# Fitting a nanobody to the helical surface of ribosomal protein bS20

A helical surface that mixes lysines with small and aliphatic residues poses an awkward chemical problem: a binder has to cover the nonpolar parts without stripping water from charges it cannot pair. The target here is small ribosomal subunit protein bS20, and the binder is a nanobody (VHH). Every structure and binding effect below is computed rather than measured, so read each as a prediction.

Target sequence: MANIKSQLKRIKTNRKATERNKAVKSEVKTAVRRFREAAAEGNGEKVTEALKVASKKLDKAVSKGVIHQNQAANKKSAMAKKAASL

Starting nanobody: EVQLQASGGGLVQPGGSLRLSCAASGIADSINLMSWYRQAPGKQREVVATIFLDIFFVYQDSVEGRFTISRDMAKNTVYLQMNSLKPEDTAVYFCNAQELRPKIRRYWGQGTQVTVSS

Folding the sequences together gives this model.
């Protein structure tokens, strides 16, 4: 059984990781939303830039263990397909 | 006017390999999105592989792991390396380039026949 100091350190570490993961997920969500908006406008330059940003955020989220690589690959594939269909 | 020339098709046995090439000309700026499509007899044209910004590589499920799309930016040429070919891959293969600016436009090349038969 962990002592009180070890439990408190674990609680603080878990809270910090939770806050970091929330921020990373929020960045991914925002990047994907901006891509979706650009695609709906039919603005090819905005679509291109939004794809670059979303790809970078998804890769970062995978490297930080926030999302699984398959989830990132699926999102990238869906966005690239949407851009190709425009 | 953008012109696309696809080549490299042929007759191969199941399990064989082919490399398709699509050279683009008449482009004022580099095109960021290029795709391979195929059309089998009696079927609709379908996308096989897409390369976008040299960072996005999208494959149809049936060809993933067997086909590889790549691009030589200096030559404005896209390639499709087709390995482990199956009779179901028999089709006319077309390359496509898509301009996203200033307006979304698509350009098609002439097809190249790929036949996989024992």
């Amino acid at each position: 059984m962990a002592n009180i100091k070890s439990q408190l350190k674990r609680i603080k570490t878990n809270r910090k990781a939770t806050e970091r993961n929330k921020a990373v997920k929020s960045e991914v969500k925002t990047a994907v939303r901006r891509f979706r908006e650009a695609a709906a406008e039919g603005n090819g330059e905005k679509v291109t830039e939004a794809l670059k940003v979303a790809s970078k955020k998804l890769d970062k989220a995978v490297s930080k263990g926030v999302i699984h690589q398959n989830q990132a690959a699926n999102k990238k594939s869906a966005m690239a397909k949407k851009a190709a269909s425009l | 006017e953008v012109q696309l020339q696809a080549s490299g098709g042929g007759l191969v046995q199941p399990g064989g390999s082919l490399r398709l090439s699509c050279a683009a000309s008449g482009i004022a700026d580099s095109i960021n999105l290029m795709s391979w499509y195929r059309q089998a007899p009696g079927k609709q044209r379908e996308v096989v592989a897409t390369i976008f910004l040299d960072i996005f590589f999208v494959y149809q499920d049936s060809v993933e792991g067997r086909f590889t799309i790549s691009r030589d930016m200096a030559k404005n040429t896209v390639y499709l390396q087709m390995n482990s070919l199956k009779p179901e891959d028999t089709a006319v293969y077309f390359c496509n380039a898509q301009e996203l600016r200033p307006k979304i436009r698509r350009y098609w090349g002439q097809g190249t026949q790929v036949t996989v038969s024992s």

Numbering runs sequentially along each chain and follows no antibody scheme. Each design is made from the incumbent, the best design so far. The first incumbent is the starting nanobody, which has no reliably modeled position on the target.

## 1. L100G

With L100G, the binder likely ranks alongside the incumbent. The substitution removes a CDR3 side chain and frees the backbone. Neither Leu100 nor Gly100 gives a well-defined complex, so there are no contacts to compare, and the starting sequence stays.

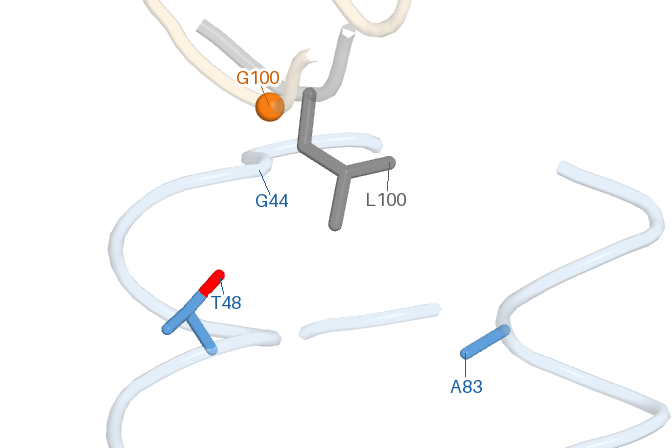
L100G near target Gly44, Thr48 and Ala83, with the old side chain in gray, the new in orange and target residues in blue. These views use one predicted model apiece and draw its polar contacts as dashes; the text goes by what most predictions agree on, which may be fewer bonds.

## 2. L53Q

Carrying L53Q, the binder is probably no different from the incumbent in predicted strength. A polar amide replaces a hydrophobic side chain in CDR2, but the nanobody's placement remains uncertain. The binder keeps Leu53.

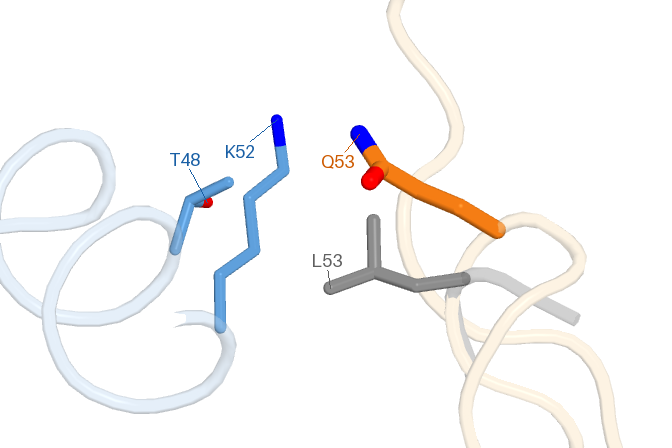
L53Q beside target Thr48 and Lys52.

## 3. L53I+L100A

In the presence of L53I+L100A, modeled binding appears unaffected. One leucine becomes its β-branched isomer and the other shrinks to alanine, still without a settled binding mode. Neither is kept. Ties between such poorly defined complexes say little about what these positions would do in a formed interface.

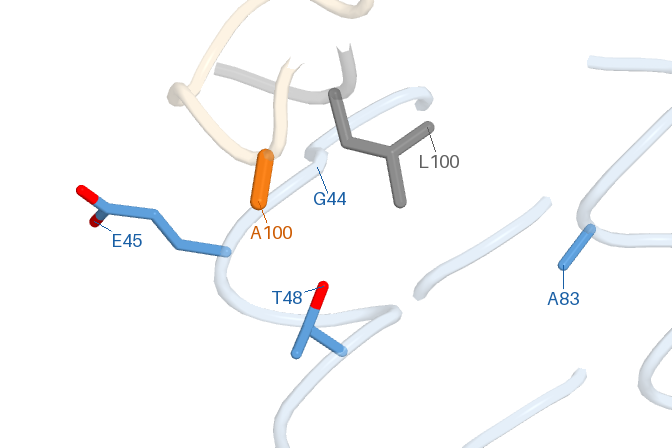
L100A with target Gly44, Glu45, Thr48 and Ala83.

## 4. P102K

For P102K, the predicted verdict is an improved binder. A defined complex emerges, with Lys102 of CDR3 just brushing target Gly42, Asn43, Gly44 and Glu45, where a loop runs into a helix.

Such light contact hardly explains the gain. Removing the proline ring may let neighboring CDR3 residues align their backbone with the target's, and a positive charge may suit the vicinity of target Glu45. This design becomes the incumbent.

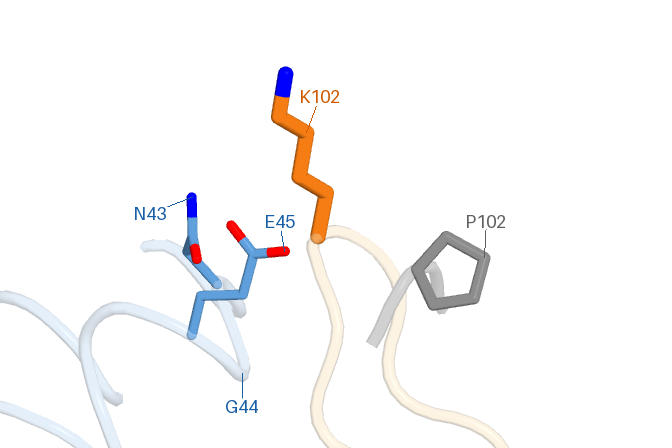
P102K next to target Asn43, Gly44 and Glu45.

## 5. L100I

With L100I, computed binding comes out weaker than for the incumbent. Binder Leu100 rests on target Gly44 and makes a backbone-to-backbone hydrogen bond with target Glu45, whereas Ile100 leaves the complex ill defined. Isoleucine is similarly hydrophobic but branches next to the main chain, which may hinder this close approach of two backbones. Leucine stays.

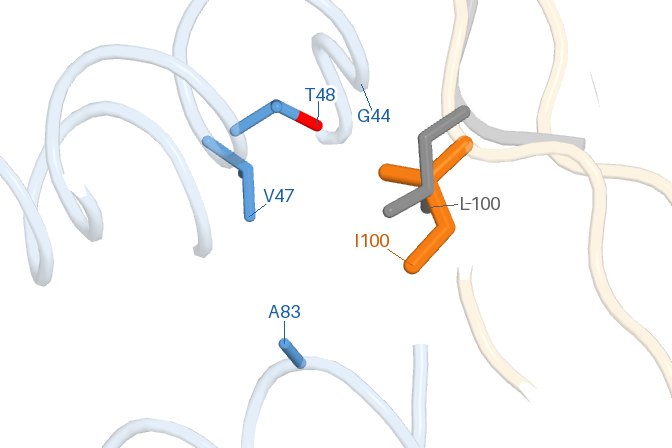
L100I among target Gly44, Val47, Thr48 and Ala83.

## 6. T50F+F52R

With T50F+F52R, the binder likely ranks far below the incumbent. In the incumbent's CDR2, Thr50 only grazes target Ala84, while Phe52 lies against target Thr48, Leu51 and Ala83. The variant cannot be placed reliably.

Arginine would bring a charge onto a largely nonpolar patch, and a ring at position 50 could crowd the interface. Either might be responsible, and both are discarded.

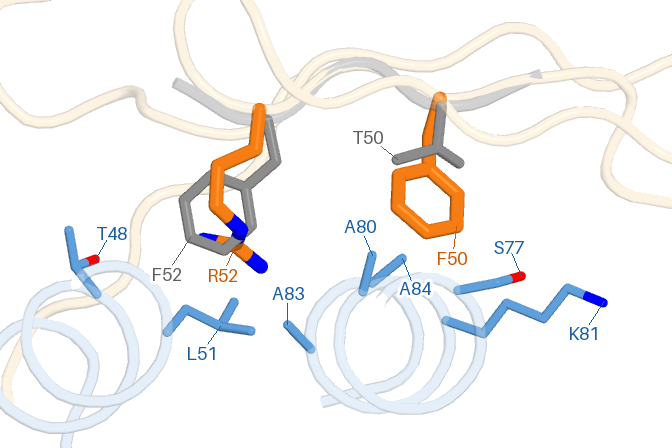
T50F+F52R laid onto the earlier design's pose, with target residues including Thr48, Leu51, Ala83 and Ala84.

## 7. L33K

Carrying L33K, the nanobody is predicted to be a much weaker binder than the incumbent. Leu33 of CDR1 covers target Ala83 and Ala84, and with Lys33 no dependable arrangement remains. Alanine methyl groups offer an ammonium group nothing in exchange for its lost water, a plausible reason for the drop. The substitution is rejected.

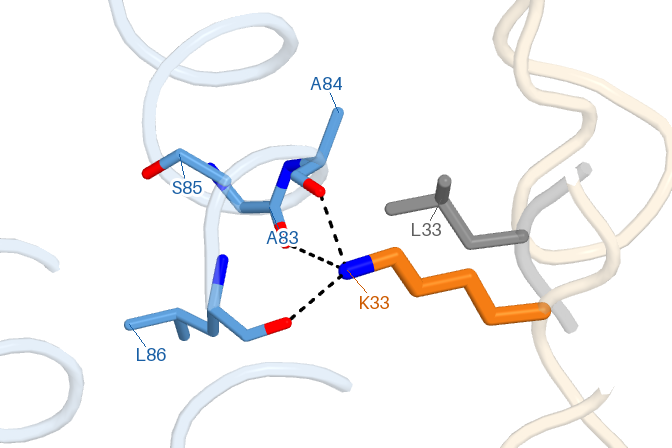
L33K near target Ala83, Ala84, Ser85 and Leu86.

## 8. I104F

In the presence of I104F, modeled binding appears diminished. Ile104 of CDR3 sits against target Gly44 and Leu86. Phe104 keeps both and also reaches target Gly42 and Asn43.

Other contacts shift, however. Binder Leu100 trades its backbone pairing with target Glu45 for a backbone hydrogen bond to target Thr48. Binder Phe52 loses target Ala83, and binder Leu53 loses target Thr48. The larger ring seems to gain local contact at the expense of the wider fit, so isoleucine stays.

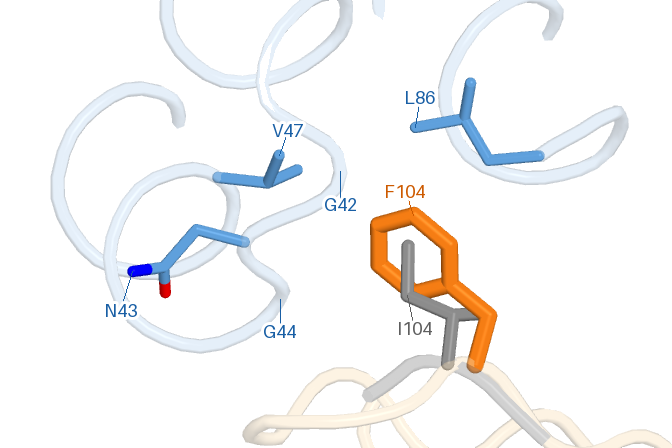
I104F with target Gly42, Asn43, Gly44, Val47 and Leu86.

## 9. L33W

For L33W, the predicted verdict is a severely impaired binder. The packing of binder Leu33 on target Ala83 and Ala84 gives way to an unresolved complex. Tryptophan is largely nonpolar, but its rigid indole is probably too big here. Together with L33K, this suggests that both size and polarity matter at this position. The incumbent stands.

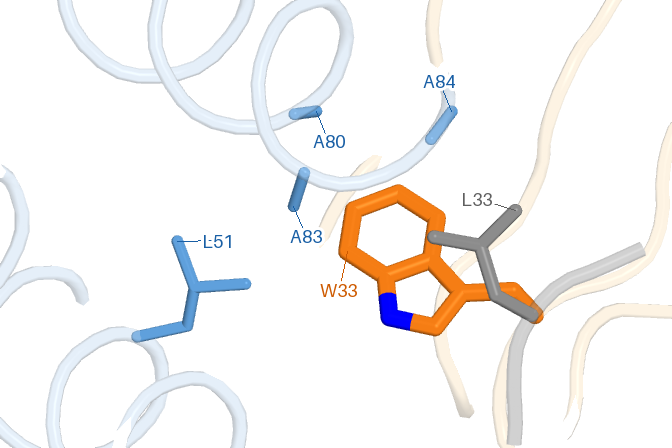
L33W beside target Leu51, Ala80, Ala83 and Ala84.

## 10. F56I

With F56I, computed binding comes out much stronger than for the incumbent. Phe56 of CDR2 spreads over target Leu51, Ser55, Lys76 and Ala80, while Ile56 retains only Leu51 and Lys76. Binder Phe52 gains target Lys52 and releases target Ala83, and binder Leu53 leaves target Thr48.

The contacts alone do not explain so large a gain. A compact aliphatic side chain may let CDR2 seat more comfortably against the helices. F56I joins P102K in the new incumbent.

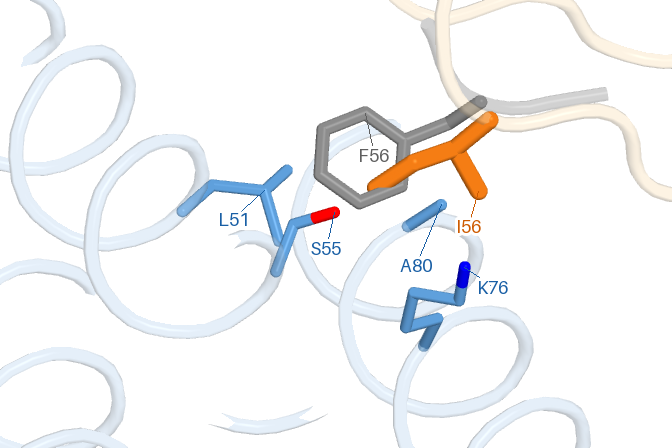
F56I among target Leu51, Ser55, Lys76 and Ala80.

## 11. V58P

With V58P, the binder likely ranks far below the incumbent. Binder Val58 leans on target Ser77 and Lys81, and the proline variant has no clear docking position. Valine suits an extended strand, whereas proline lacks an amide hydrogen and restricts the backbone, so it may distort this end of CDR2. Valine is retained.

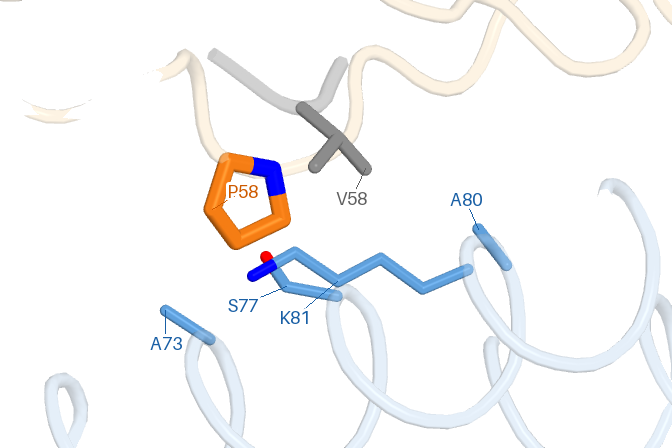
V58P superimposed on the earlier design's pose, near target Ala73, Ser77, Ala80 and Lys81.

## 12. L53A+I104D

Carrying L53A+I104D, the nanobody is expected to bind far more weakly than the incumbent. Beforehand, binder Leu53 touches target Lys52, and binder Ile104 spans target Gly44 and Leu86. Afterward, the binding mode is uncertain.

Alanine has less reach than leucine, and aspartate would put a carboxylate into a nonpolar contact. Their effects cannot be separated, and neither is carried forward.

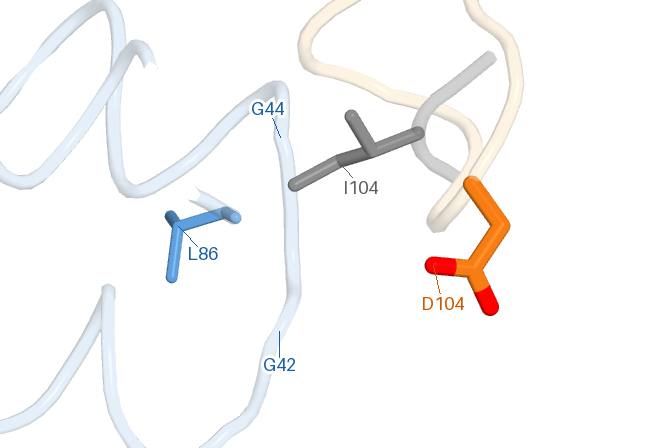
I104D overlaid on the earlier design's pose, with target Gly42, Gly44 and Leu86.

## 13. L33F+T50W

In the presence of L33F+T50W, predicted binding appears reduced. Binder Phe33 keeps leucine's contacts with target Ala83 and Ala84 and adds target Leu51 and Ala80. Binder Trp50 presses on target Lys81 and Ala84, where threonine scarcely reaches the latter.

Broader contact thus brings no benefit. Two aromatic side chains may overfill the space along this helix, though neither can be blamed alone. The pair is dropped.

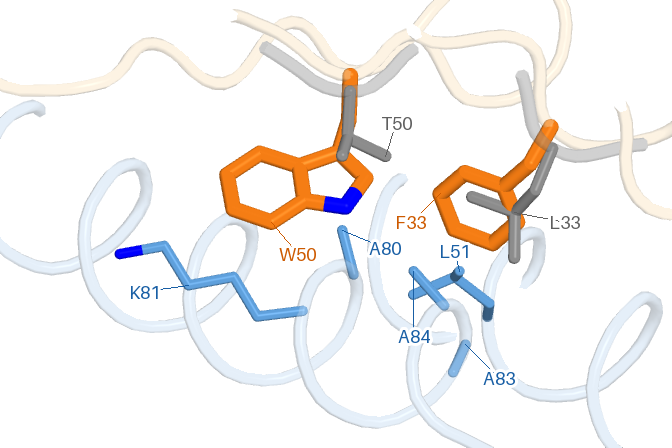
L33F+T50W with target Leu51, Ala80, Lys81, Ala83 and Ala84.

## 14. V58D+R106Y

For V58D+R106Y, the computed verdict is an impaired binder. Binder Asp58 preserves valine's packing on target Ser77 and Lys81 and adds a hydrogen bond to that serine. In CDR3, Arg106 hydrogen-bonds to the backbone of target Ala84 and Leu86, while Tyr106 holds only Leu86.

The new bond may not repay the cost of partly dehydrating a carboxylate, or the tyrosine may fit less well. The incumbent is unchanged.

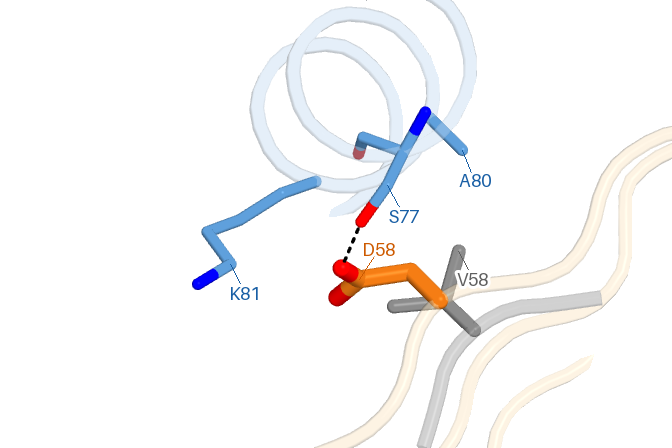
V58D beside target Ser77, Ala80 and Lys81.

## 15. I56P

With I56P, predicted binding comes out far weaker than for the incumbent. Binder Ile56 contacts target Leu51 and Lys76, but Pro56 yields no trustworthy complex. Although a smaller side chain helps in design 10, proline probably alters the CDR2 backbone and may also fall short of these partners. Isoleucine stays.

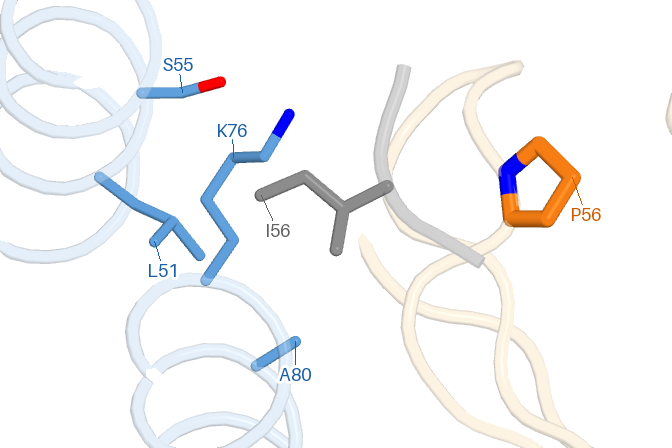
I56P placed on the earlier design's pose, among target Leu51, Ser55, Lys76 and Ala80.

## 16. R101D

With R101D, the binder likely ranks level with the incumbent. Arg101 and Asp101 of CDR3 both pair their backbone with that of target Gly44 and Glu45, which may be why a charge reversal is tolerated. The aspartate does sit near the like charge of target Glu45, and binder Leu100 loses its backbone bond to that residue, yet no net penalty shows. Arginine is kept.

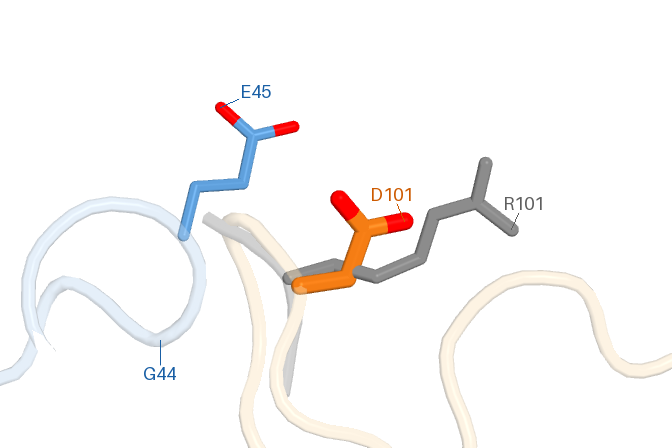
R101D next to target Gly44 and Glu45.

## 17. L100M+R106H

Carrying L100M+R106H, the nanobody is predicted to be a stronger binder than the incumbent. Binder Met100 keeps leucine's packing on target Gly44 and its backbone bond to target Glu45, and now reaches target Val47. Binder His106 bonds to the backbone of target Leu86 but gives up arginine's bond to target Ala84. Elsewhere, binder Asn32 gains packing on target Thr48.

Flexible, unbranched methionine may fit where the isoleucine of design 5 does not, but neither substitution is tested alone. Both enter the new incumbent.

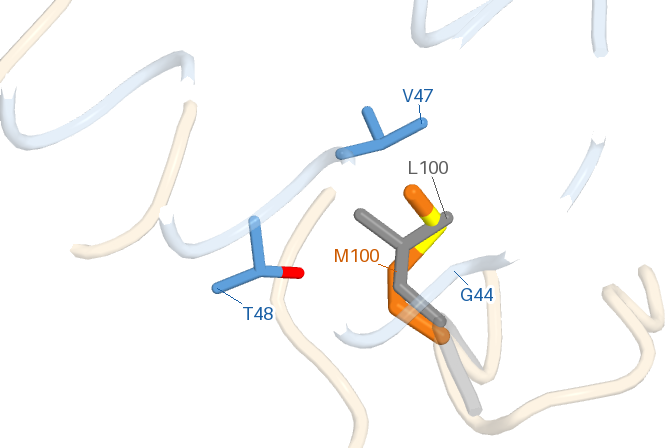
L100M with target Gly44, Val47 and Thr48.

## 18. D54L

In the presence of D54L, modeled binding appears unchanged. Neither Asp54 nor Leu54 in CDR2 makes lasting contact with the target, which probably explains the indifference. Binder Ile56 picks up target Ala80 without evident benefit, and the substitution is not adopted.

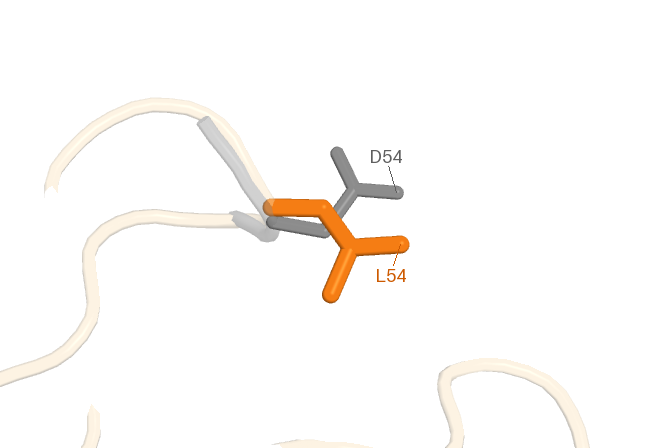
D54L, with no target residue close enough to be drawn.

## The resulting nanobody

The best design overall is design 17, which carries F56I+L100M+P102K+R106H. It is predicted to bind far better than the starting nanobody, through a confidently modeled interface.

Final sequence: EVQLQASGGGLVQPGGSLRLSCAASGIADSINLMSWYRQAPGKQREVVATIFLDIIFVYQDSVEGRFTISRDMAKNTVYLQMNSLKPEDTAVYFCNAQEMRKKIRHYWGQGTQVTVSS

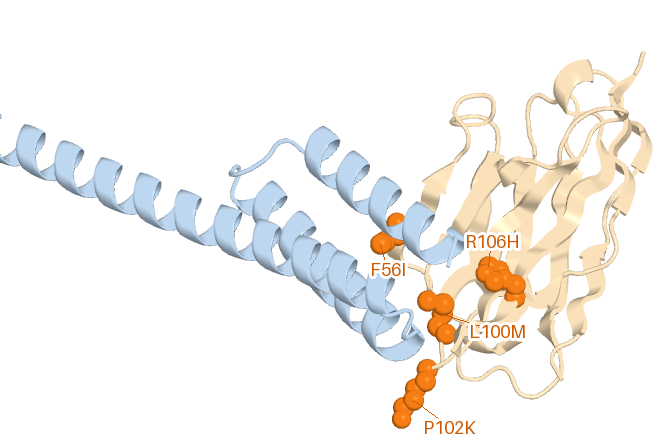
The whole final complex, with the target in pale blue, the binder in pale orange and side chains that differ from the start as orange spheres.

## What bS20 asks of a binder

The predictions favor nonpolar side chains, mostly of moderate size, along the helices. Binder Leu33 covers target Ala83, binder Ile56 meets target Leu51 and Lys76, and binder Val58 meets target Ser77 and Lys81. The aromatic contact comes from binder Phe52, on target Thr48, Leu51 and Lys52, with binder Leu53 sharing that lysine.

In CDR3, they favor Met100 and Ile104 around target Gly44, with binder positions 100 and 101 bonding backbone to backbone. Lysine is preferred over proline at binder position 102, despite little direct contact. Hydrogen bonds complete the interface, from binder Asn32 to target Thr48 and from binder Gln98 and His106 to the target backbone at Ala83 and Leu86, respectively.

On the binder, the predictions disfavor lysine or tryptophan at 33, proline at 56 or 58, phenylalanine at 56 or 104, and isoleucine at 100. Aromatics at 50 and charges at 52, 58 or 104 are also suspect, though seen only in paired substitutions. Overall, they favor a close fit and intact backbone hydrogen bonds over added bulk.